# Designing a minibinder against toxin HicA

This site on the bacterial toxin HicA mixes nonpolar side chains with charged groups and exposed backbone. A binder must cover the greasy parts while compensating any polar group it takes away from water. The starting design lays two helices across this surface. All structures and binding outcomes here are computed, not measured.

Target sequence: MSKQVKLLARMRASPQSVTYTELFNFCCDVFGDPRQNGTSHAVFKTPWPGDPRVNIQKSKGGKAKPYQVDQVLAAYDKLMKEADNG

Starting binder, the first lead: MSREERNRRISEAIMRLMRLAIRDNDRVVGEIHARIGRKVLERRAPPGMIAEFRRLVERAERVAAQ

This is the structural model for those sequences.
């Protein structure tokens, strides 16, 4: 099973289990190099103006913040929907 | 943001996802993103991207079909 498919399933089912590094790598895979990249945060561009934005921050224990995992999922789903609608 | 810029950014993201499926020889990711990639190629891919986009779609479709 695909690493990307497995990660997406974890993001949907257990956002609190996702590490910052996993989320960062996923965002790079989907959205490209970040606009800003600090030790504990990154900001990515999206194809649309406004929300959802893709901003991620490291939390305690190297985890991502669960609400930001949810925001990244929303952005990925929006990308797929817009690409499909043409 | 212009429609052309939005289309370019969407196209770049889908190309990236197809390249990853090809790199990893991942049938499932290939199936998902090649199907969407075919639609993007037909509808919104900028003229300067069409040749490379088509090549990636065809390769991703082959990955999906194995």
């Amino acid at each position: 099973m695909s690493k990307q498919v497995k990660l997406l399933a974890r993001m949907r089912a257990s956002p609190q289990s996702v590490t910052y590094t996993e989320l960062f790598n996923f965002c790079c895979d989907v959205f490209g190099d970040p606009r800003q990249n600090g030790t504990s945060h990154a900001v990515f561009k999206t194809p649309w103006p406004g929300d959802p934005r893709v901003n991620i921050q490291k939390s305690k224990g190297g985890k991502a913040k669960p609400y930001q995992v949810d925001q990244v999922l929303a952005a990925y789903d929006k990308l797929m929907k817009e690409a499909d609608n043409g | 943001m212009s429609r052309e810029e939005r289309n370019r950014r969407i196209s770049e993201a889908i190309m990236r996802l197809m390249r990853l499926a090809i790199r990893d020889n991942d049938r499932v990711v290939g199936e998902i993103h090649a199907r969407i990639g075919r639609k993007v190629l037909e509808r919104r891919a900028p003229p300067g991207m069409i040749a490379e986009f088509r090549r990636l779609v065809e390769r991703a479709e082959r990955v999906a079909a194995q």

## His33→Phe + Val40→Leu

Q: On binder helix 2, His33 hydrogen-bonds to target Tyr76 and touches Met80, while Val40 meets target Ala83. Characterise the predicted outcome of these edits.

A: Essentially unchanged binding, so the start remains the current lead. Phe33 rests against Tyr76 and Met80, and Leu40 keeps Ala83. Packing may offset the hydrogen bonds lost at binder positions 33 and 43.

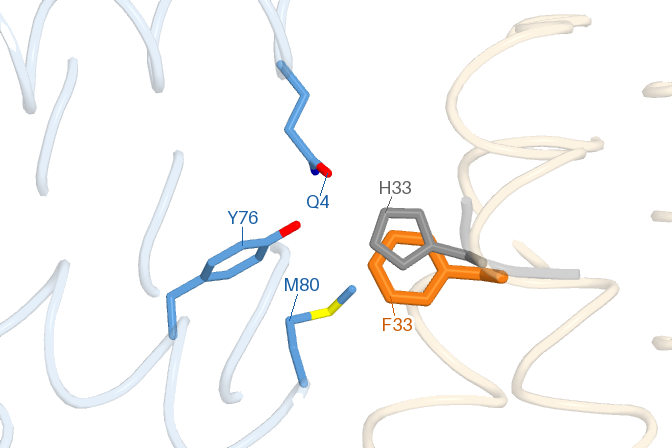
His33→Phe, old side chain gray and new orange, with target Gln4, Tyr76 and Met80 in blue. Dashes in these pictures mark polar contacts in a single prediction; some don't hold up in repeat predictions, and the text doesn't count them.

## Val29→Asn

Q: Val29, on binder helix 2, leans on target Gln4. What affinity change is expected with asparagine?

A: None to speak of is predicted, and the lead stands. Asn29 hydrogen-bonds to target Ser2 and Gln4, perhaps balancing binder His33's lost contacts with Tyr76 and Met80.

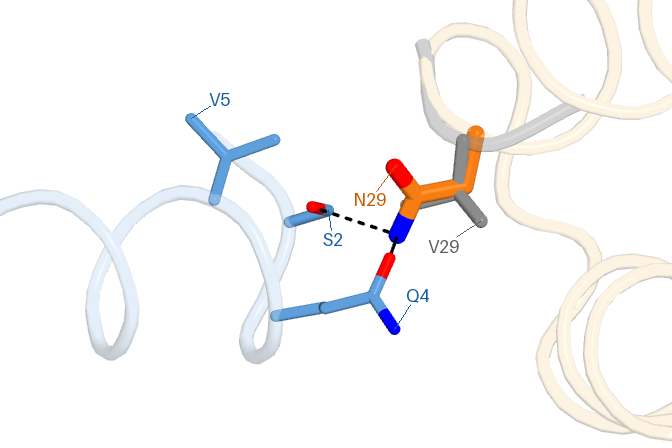
Val29→Asn beside target Ser2, Gln4 and Val5.

## Lys39→Tyr

Q: Lys39, on binder helix 2, forms a salt bridge with target Asp84. Does tyrosine sacrifice predicted strength?

A: Yes, a great deal in the model, and Lys39 stays. The variant cannot be placed reliably on the target, so blaming the lost charge pair is only an inference.

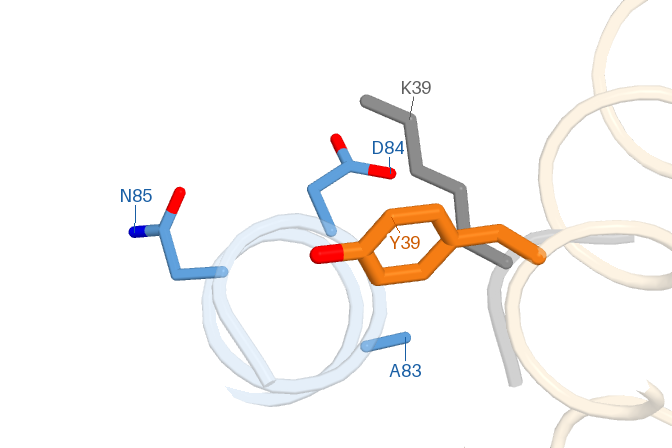
Lys39→Tyr with target Ala83, Asp84 and Asn85.

## Arg9→Met + Ala13→Ser

Q: On binder helix 1, Arg9 hydrogen-bonds to target Thr46's backbone, touches Pro47 and lies near positive Lys45. Ala13 meets target Leu79. Would these edits likely compromise the hold?

A: Unlikely; it is predicted to tighten, making this the current lead. Met9 lies along Lys45, Thr46 and Pro47, while Ser13 keeps Leu79 and hydrogen-bonds to target Val30's backbone. Relieved repulsion, the new bond or both may outweigh packing lost elsewhere.

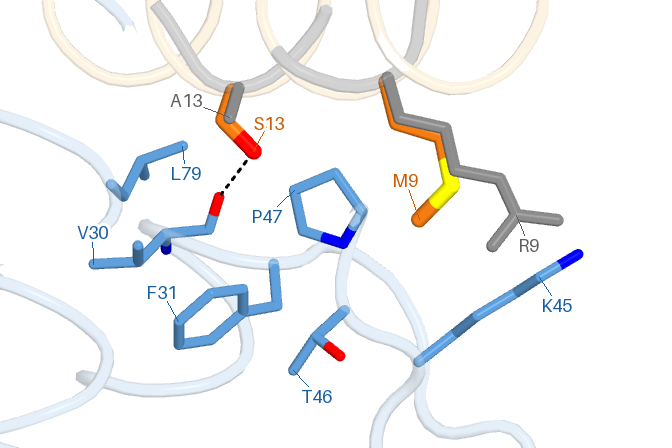
Arg9→Met + Ala13→Ser with target Val30, Lys45, Thr46, Pro47 and Leu79.

## Arg6→Ile + Leu17→Ile

Q: On binder helix 1, Arg6 touches target Pro47, and Leu17 now only grazes Val30 and its surroundings. What happens to binding with two isoleucines?

A: Predicted binding stays level, and the lead is kept. Ile17 reaches Val30 while Ile6 scarcely meets Pro47, possibly an even trade.

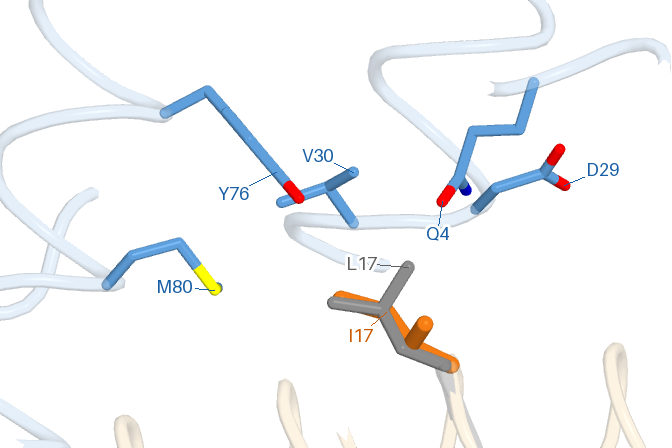
Leu17→Ile among target Gln4, Asp29, Val30, Tyr76 and Met80.

## Ile32→Tyr

Q: Ile32, on binder helix 2, just brushes target Tyr76. Characterise the predicted outcome with tyrosine.

A: Little change in computed binding, so Ile32 stays. Tyr32 settles against target Met80, but the added contact brings no evident benefit.

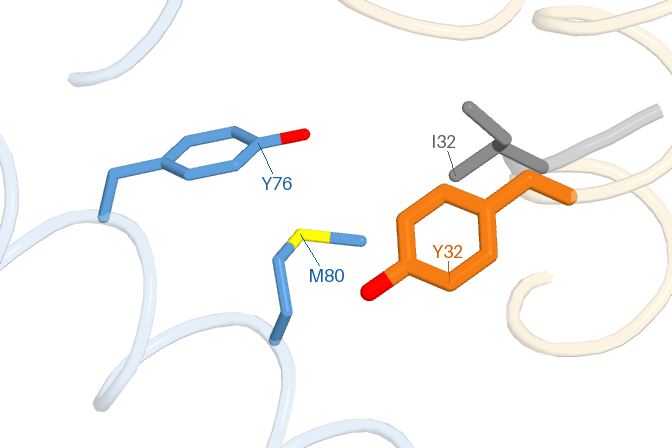
Ile32→Tyr beside target Tyr76 and Met80.

## Met1→Tyr + Val29→Tyr

Q: The binder's terminal Met1 touches target Pro47, and its Val29 touches target Gln4. What is this variant's expected affinity change?

A: Next to none in the model, and the lead stands. Each tyrosine keeps its predecessor's partner, suggesting that bulk is tolerated here without being useful.

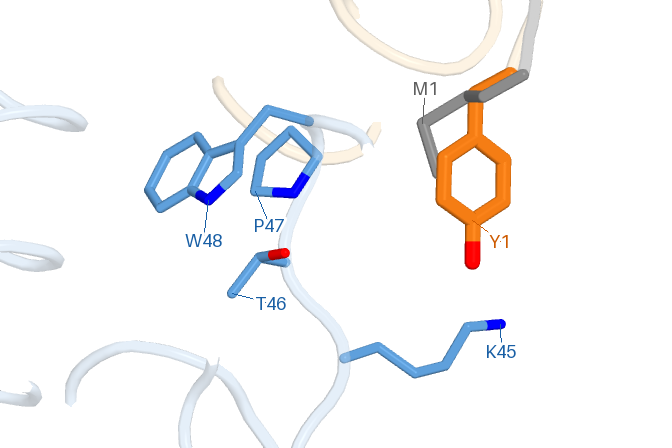
Met1→Tyr near target Pro47 and Trp48.

## Met9→Val + Arg35→Asp

Q: Binder Met9 spans target Lys45 to Pro47, and Arg35 on binder helix 2 pairs with target Asp84. Do these edits sacrifice predicted strength?

A: Yes, modelled strength falls, and neither is kept. Val9 reaches only Pro47, and Asp35 has no lasting partner. Shorter reach or a negative charge near Asp84 could be responsible.

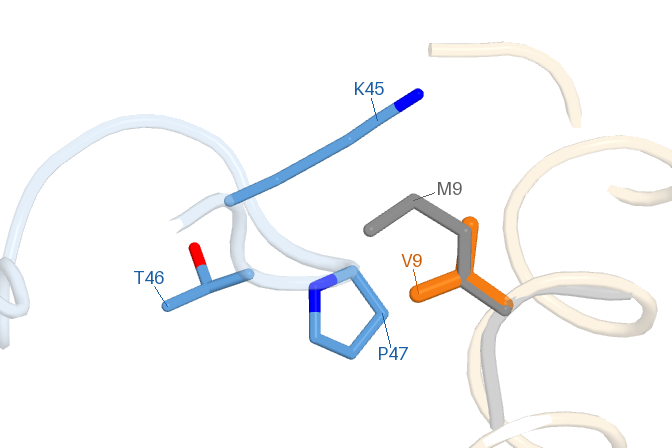
Met9→Val with target Lys45, Thr46 and Pro47.

## Leu17→His + Arg44→Asp

Q: Binder Leu17 skims the target around Val30, and Arg44 on binder helix 2 hydrogen-bonds to target Glu82's backbone. Would these edits likely compromise the hold?

A: Yes, severely by prediction, so the lead stays. His17 hydrogen-bonds to target Gln4 and touches Val30, but Asp44 finds no steady partner and helix 1 loses contacts with target Pro47, Leu79 and Ala83. Histidine may displace that helix, or Glu82 may repel the aspartate.

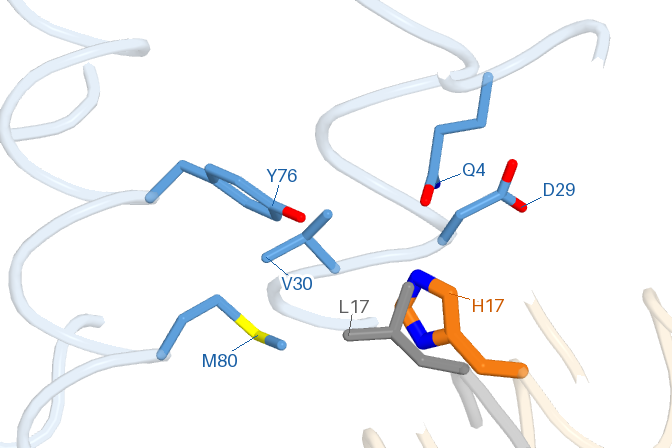
Leu17→His among target Gln4, Asp29, Val30, Tyr76 and Met80.

## Glu5→Arg

Q: Glu5, on binder helix 1, forms a salt bridge with target Lys45. What happens when its charge is reversed?

A: Computed binding stays about level, and Glu5 is retained. Arg5 loses the bridge and sits near the target's own Arg35, so charge here seems to matter little.

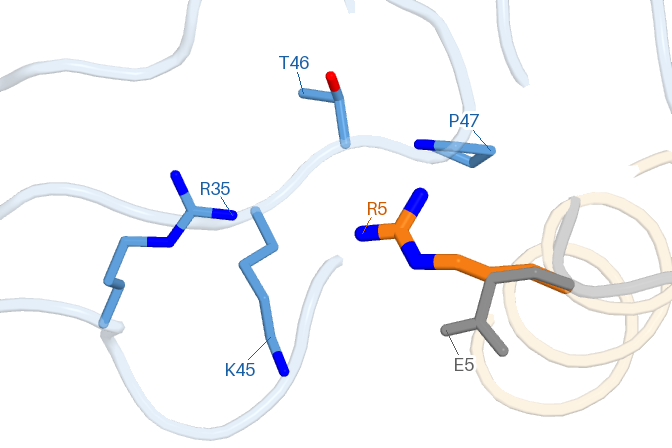
Glu5→Arg near target Arg35 and Lys45.

## Asp26→Leu

Q: Asp26, in the loop between the binder's helices, hydrogen-bonds to target Ser2. Characterise the predicted outcome with leucine.

A: Impaired binding in the model, so Asp26 stays. Leu26 touches Ser2 without the hydrogen bond, and binder Val29 leaves target Gln4. The polar link may anchor this end.

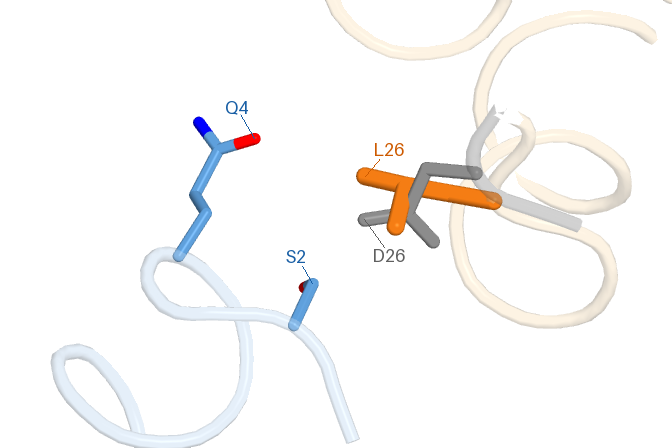
Asp26→Leu beside target Ser2 and Gln4.

## Asp26→Pro

Q: What affinity change is expected if proline instead replaces binder Asp26, the partner of target Ser2?

A: A large predicted decrease, and the lead stands. Pro26 makes no stable contact, and binder Val29 and His33 lose theirs. Proline's constrained backbone may reshape the loop, compounding the missing hydrogen bond.

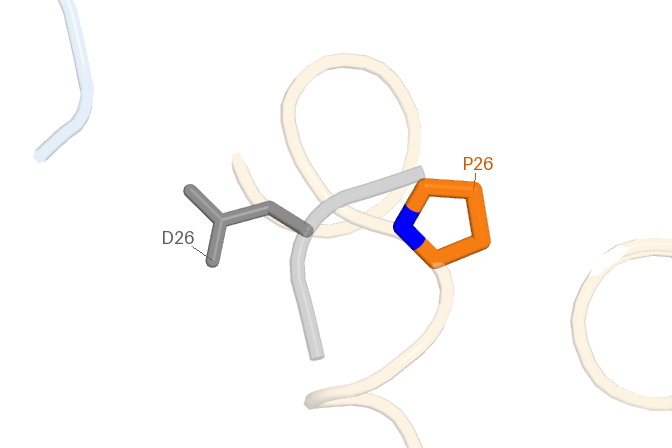
Asp26→Pro, with the old binder laid onto the new pose.

## Arg44→Met

Q: Binder Arg44 hydrogen-bonds to target Glu82's backbone. Does methionine sacrifice predicted strength?

A: No, computed strength improves, and this becomes the current lead. Met44 rests on the target's terminal Gly86. Nonpolar contact apparently suits this spot, and the gain comes despite binder Arg35 losing its bridge to Asp84.

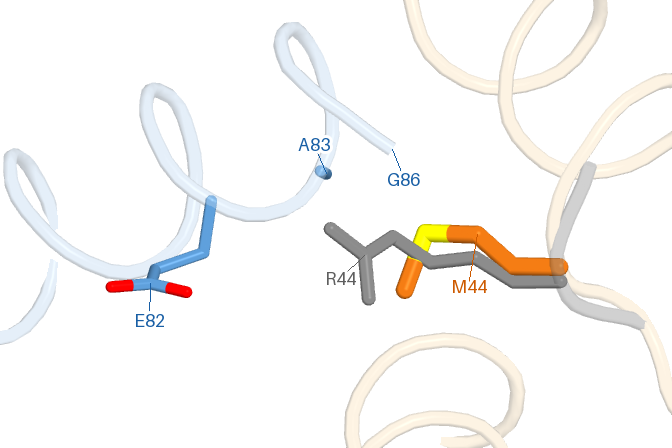
Arg44→Met with target Glu82, Ala83 and Gly86.

## Leu20→Arg + Met44→Leu

Q: Leu20, on binder helix 1, lies against target Asp29, and binder Met44 against Gly86. Would these edits likely compromise the hold?

A: Unlikely; the predicted hold is about the same, and the lead is kept. Arg20 forms a salt bridge with Asp29, and Leu44 keeps Gly86. The bridge may only repay the cost of shedding water.

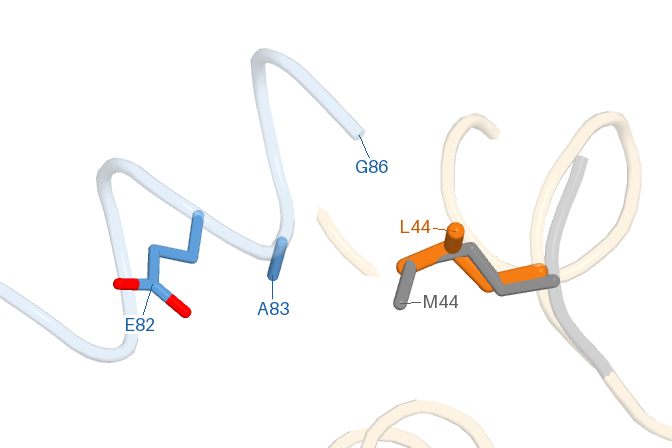
Met44→Leu with target Glu82, Ala83 and Gly86.

## Val29→Ile + His33→Tyr

Q: Binder Val29 touches target Gln4, while binder His33 hydrogen-bonds to Tyr76 and touches Met80. What happens to binding with both edits?

A: Predicted binding improves, giving a new lead. Tyr33 hydrogen-bonds to both Gln4 and Tyr76 and keeps Met80, whereas Ile29 hardly reaches the target. The contacts point to tyrosine, though neither edit is tested alone.

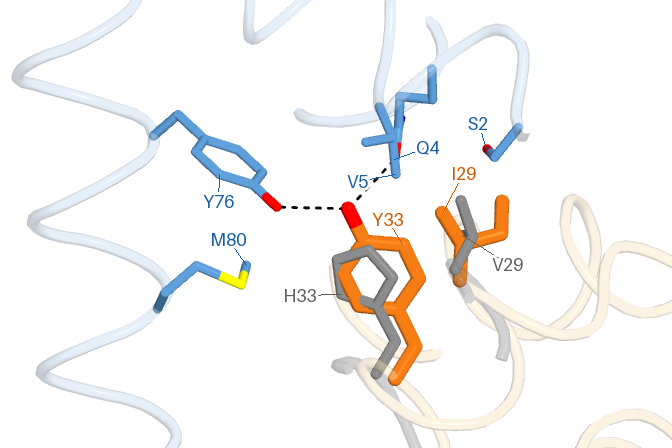
Val29→Ile + His33→Tyr with target Ser2, Gln4, Tyr76 and Met80.

## Leu20→Lys + Arg43→Lys

Q: Binder Leu20 meets target Asp29, and Arg43 on binder helix 2 hydrogen-bonds to target Asp84's backbone. Characterise the predicted outcome with two lysines.

A: Roughly unchanged binding is computed, so neither is adopted. Lys20 adds a salt bridge to Asp29, while Lys43 trades the hydrogen bond for contact with target Gly86. The effects may be small or may cancel.

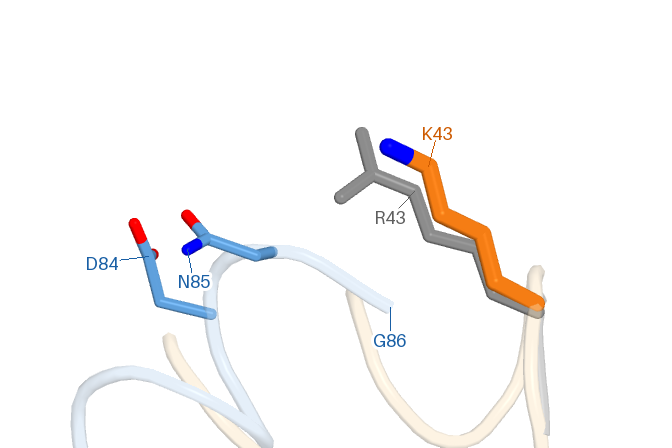
Arg43→Lys beside target Asp84, Asn85 and Gly86.

## Ser13→Thr + Ile29→Ala

Q: Binder Ser13 hydrogen-bonds to target Val30's backbone and touches Leu79. Binder Ile29 grazes target Ser2, Gln4 and Val5. What affinity change is expected?

A: A predicted decrease, and the lead stands. Thr13 touches Val30 and Leu79 without the hydrogen bond, Ala29 only brushes Ser2, and binder Ile10 leaves Leu79. Threonine's methyl may crowd the site, though shrinking residue 29 could contribute.

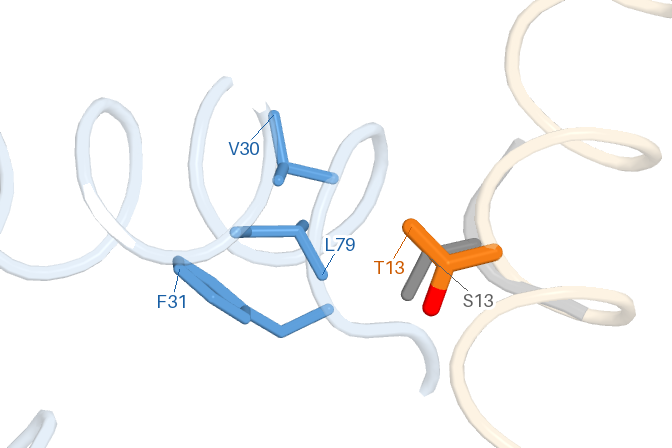
Ser13→Thr with target Val30, Phe31 and Leu79.

## What HicA wants from a binder

The best design carries Arg9→Met + Ala13→Ser + Val29→Ile + His33→Tyr + Arg44→Met. Its interface is confidently modelled, and its predicted binding is far better than the start's.

Final sequence: MSREERNRMISESIMRLMRLAIRDNDRVIGEIYARIGRKVLERMAPPGMIAEFRRLVERAERVAAQ

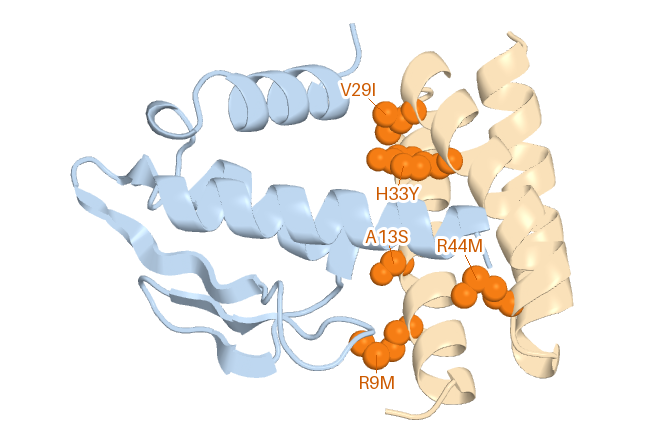
The final complex, target pale blue and binder pale orange, with side chains that differ from the start as orange spheres.

On binder helix 1, the predictions favor a long, uncharged side chain at 9 along target Lys45 to Pro47, together with a small hydrogen-bond donor at 13 for Val30's backbone. Binder Ile10, Ile14, Ile36 and Val40 supply nonpolar cover around target Ala83.

In the loop and helix 2, they favor aspartate at 26 for target Ser2, tyrosine at 33 (tested with Ile29) linking Gln4 and Tyr76, lysine at 39 for Asp84, and a nonpolar residue at 44 against Gly86.

They disfavor leucine or proline at 26 and tyrosine at 39, as well as the pairs Val9 with Asp35, His17 with Asp44, and Thr13 with Ala29. Variants adding tyrosine at 1, 29 or 32, or a salt bridge from 20, bring no predicted gain.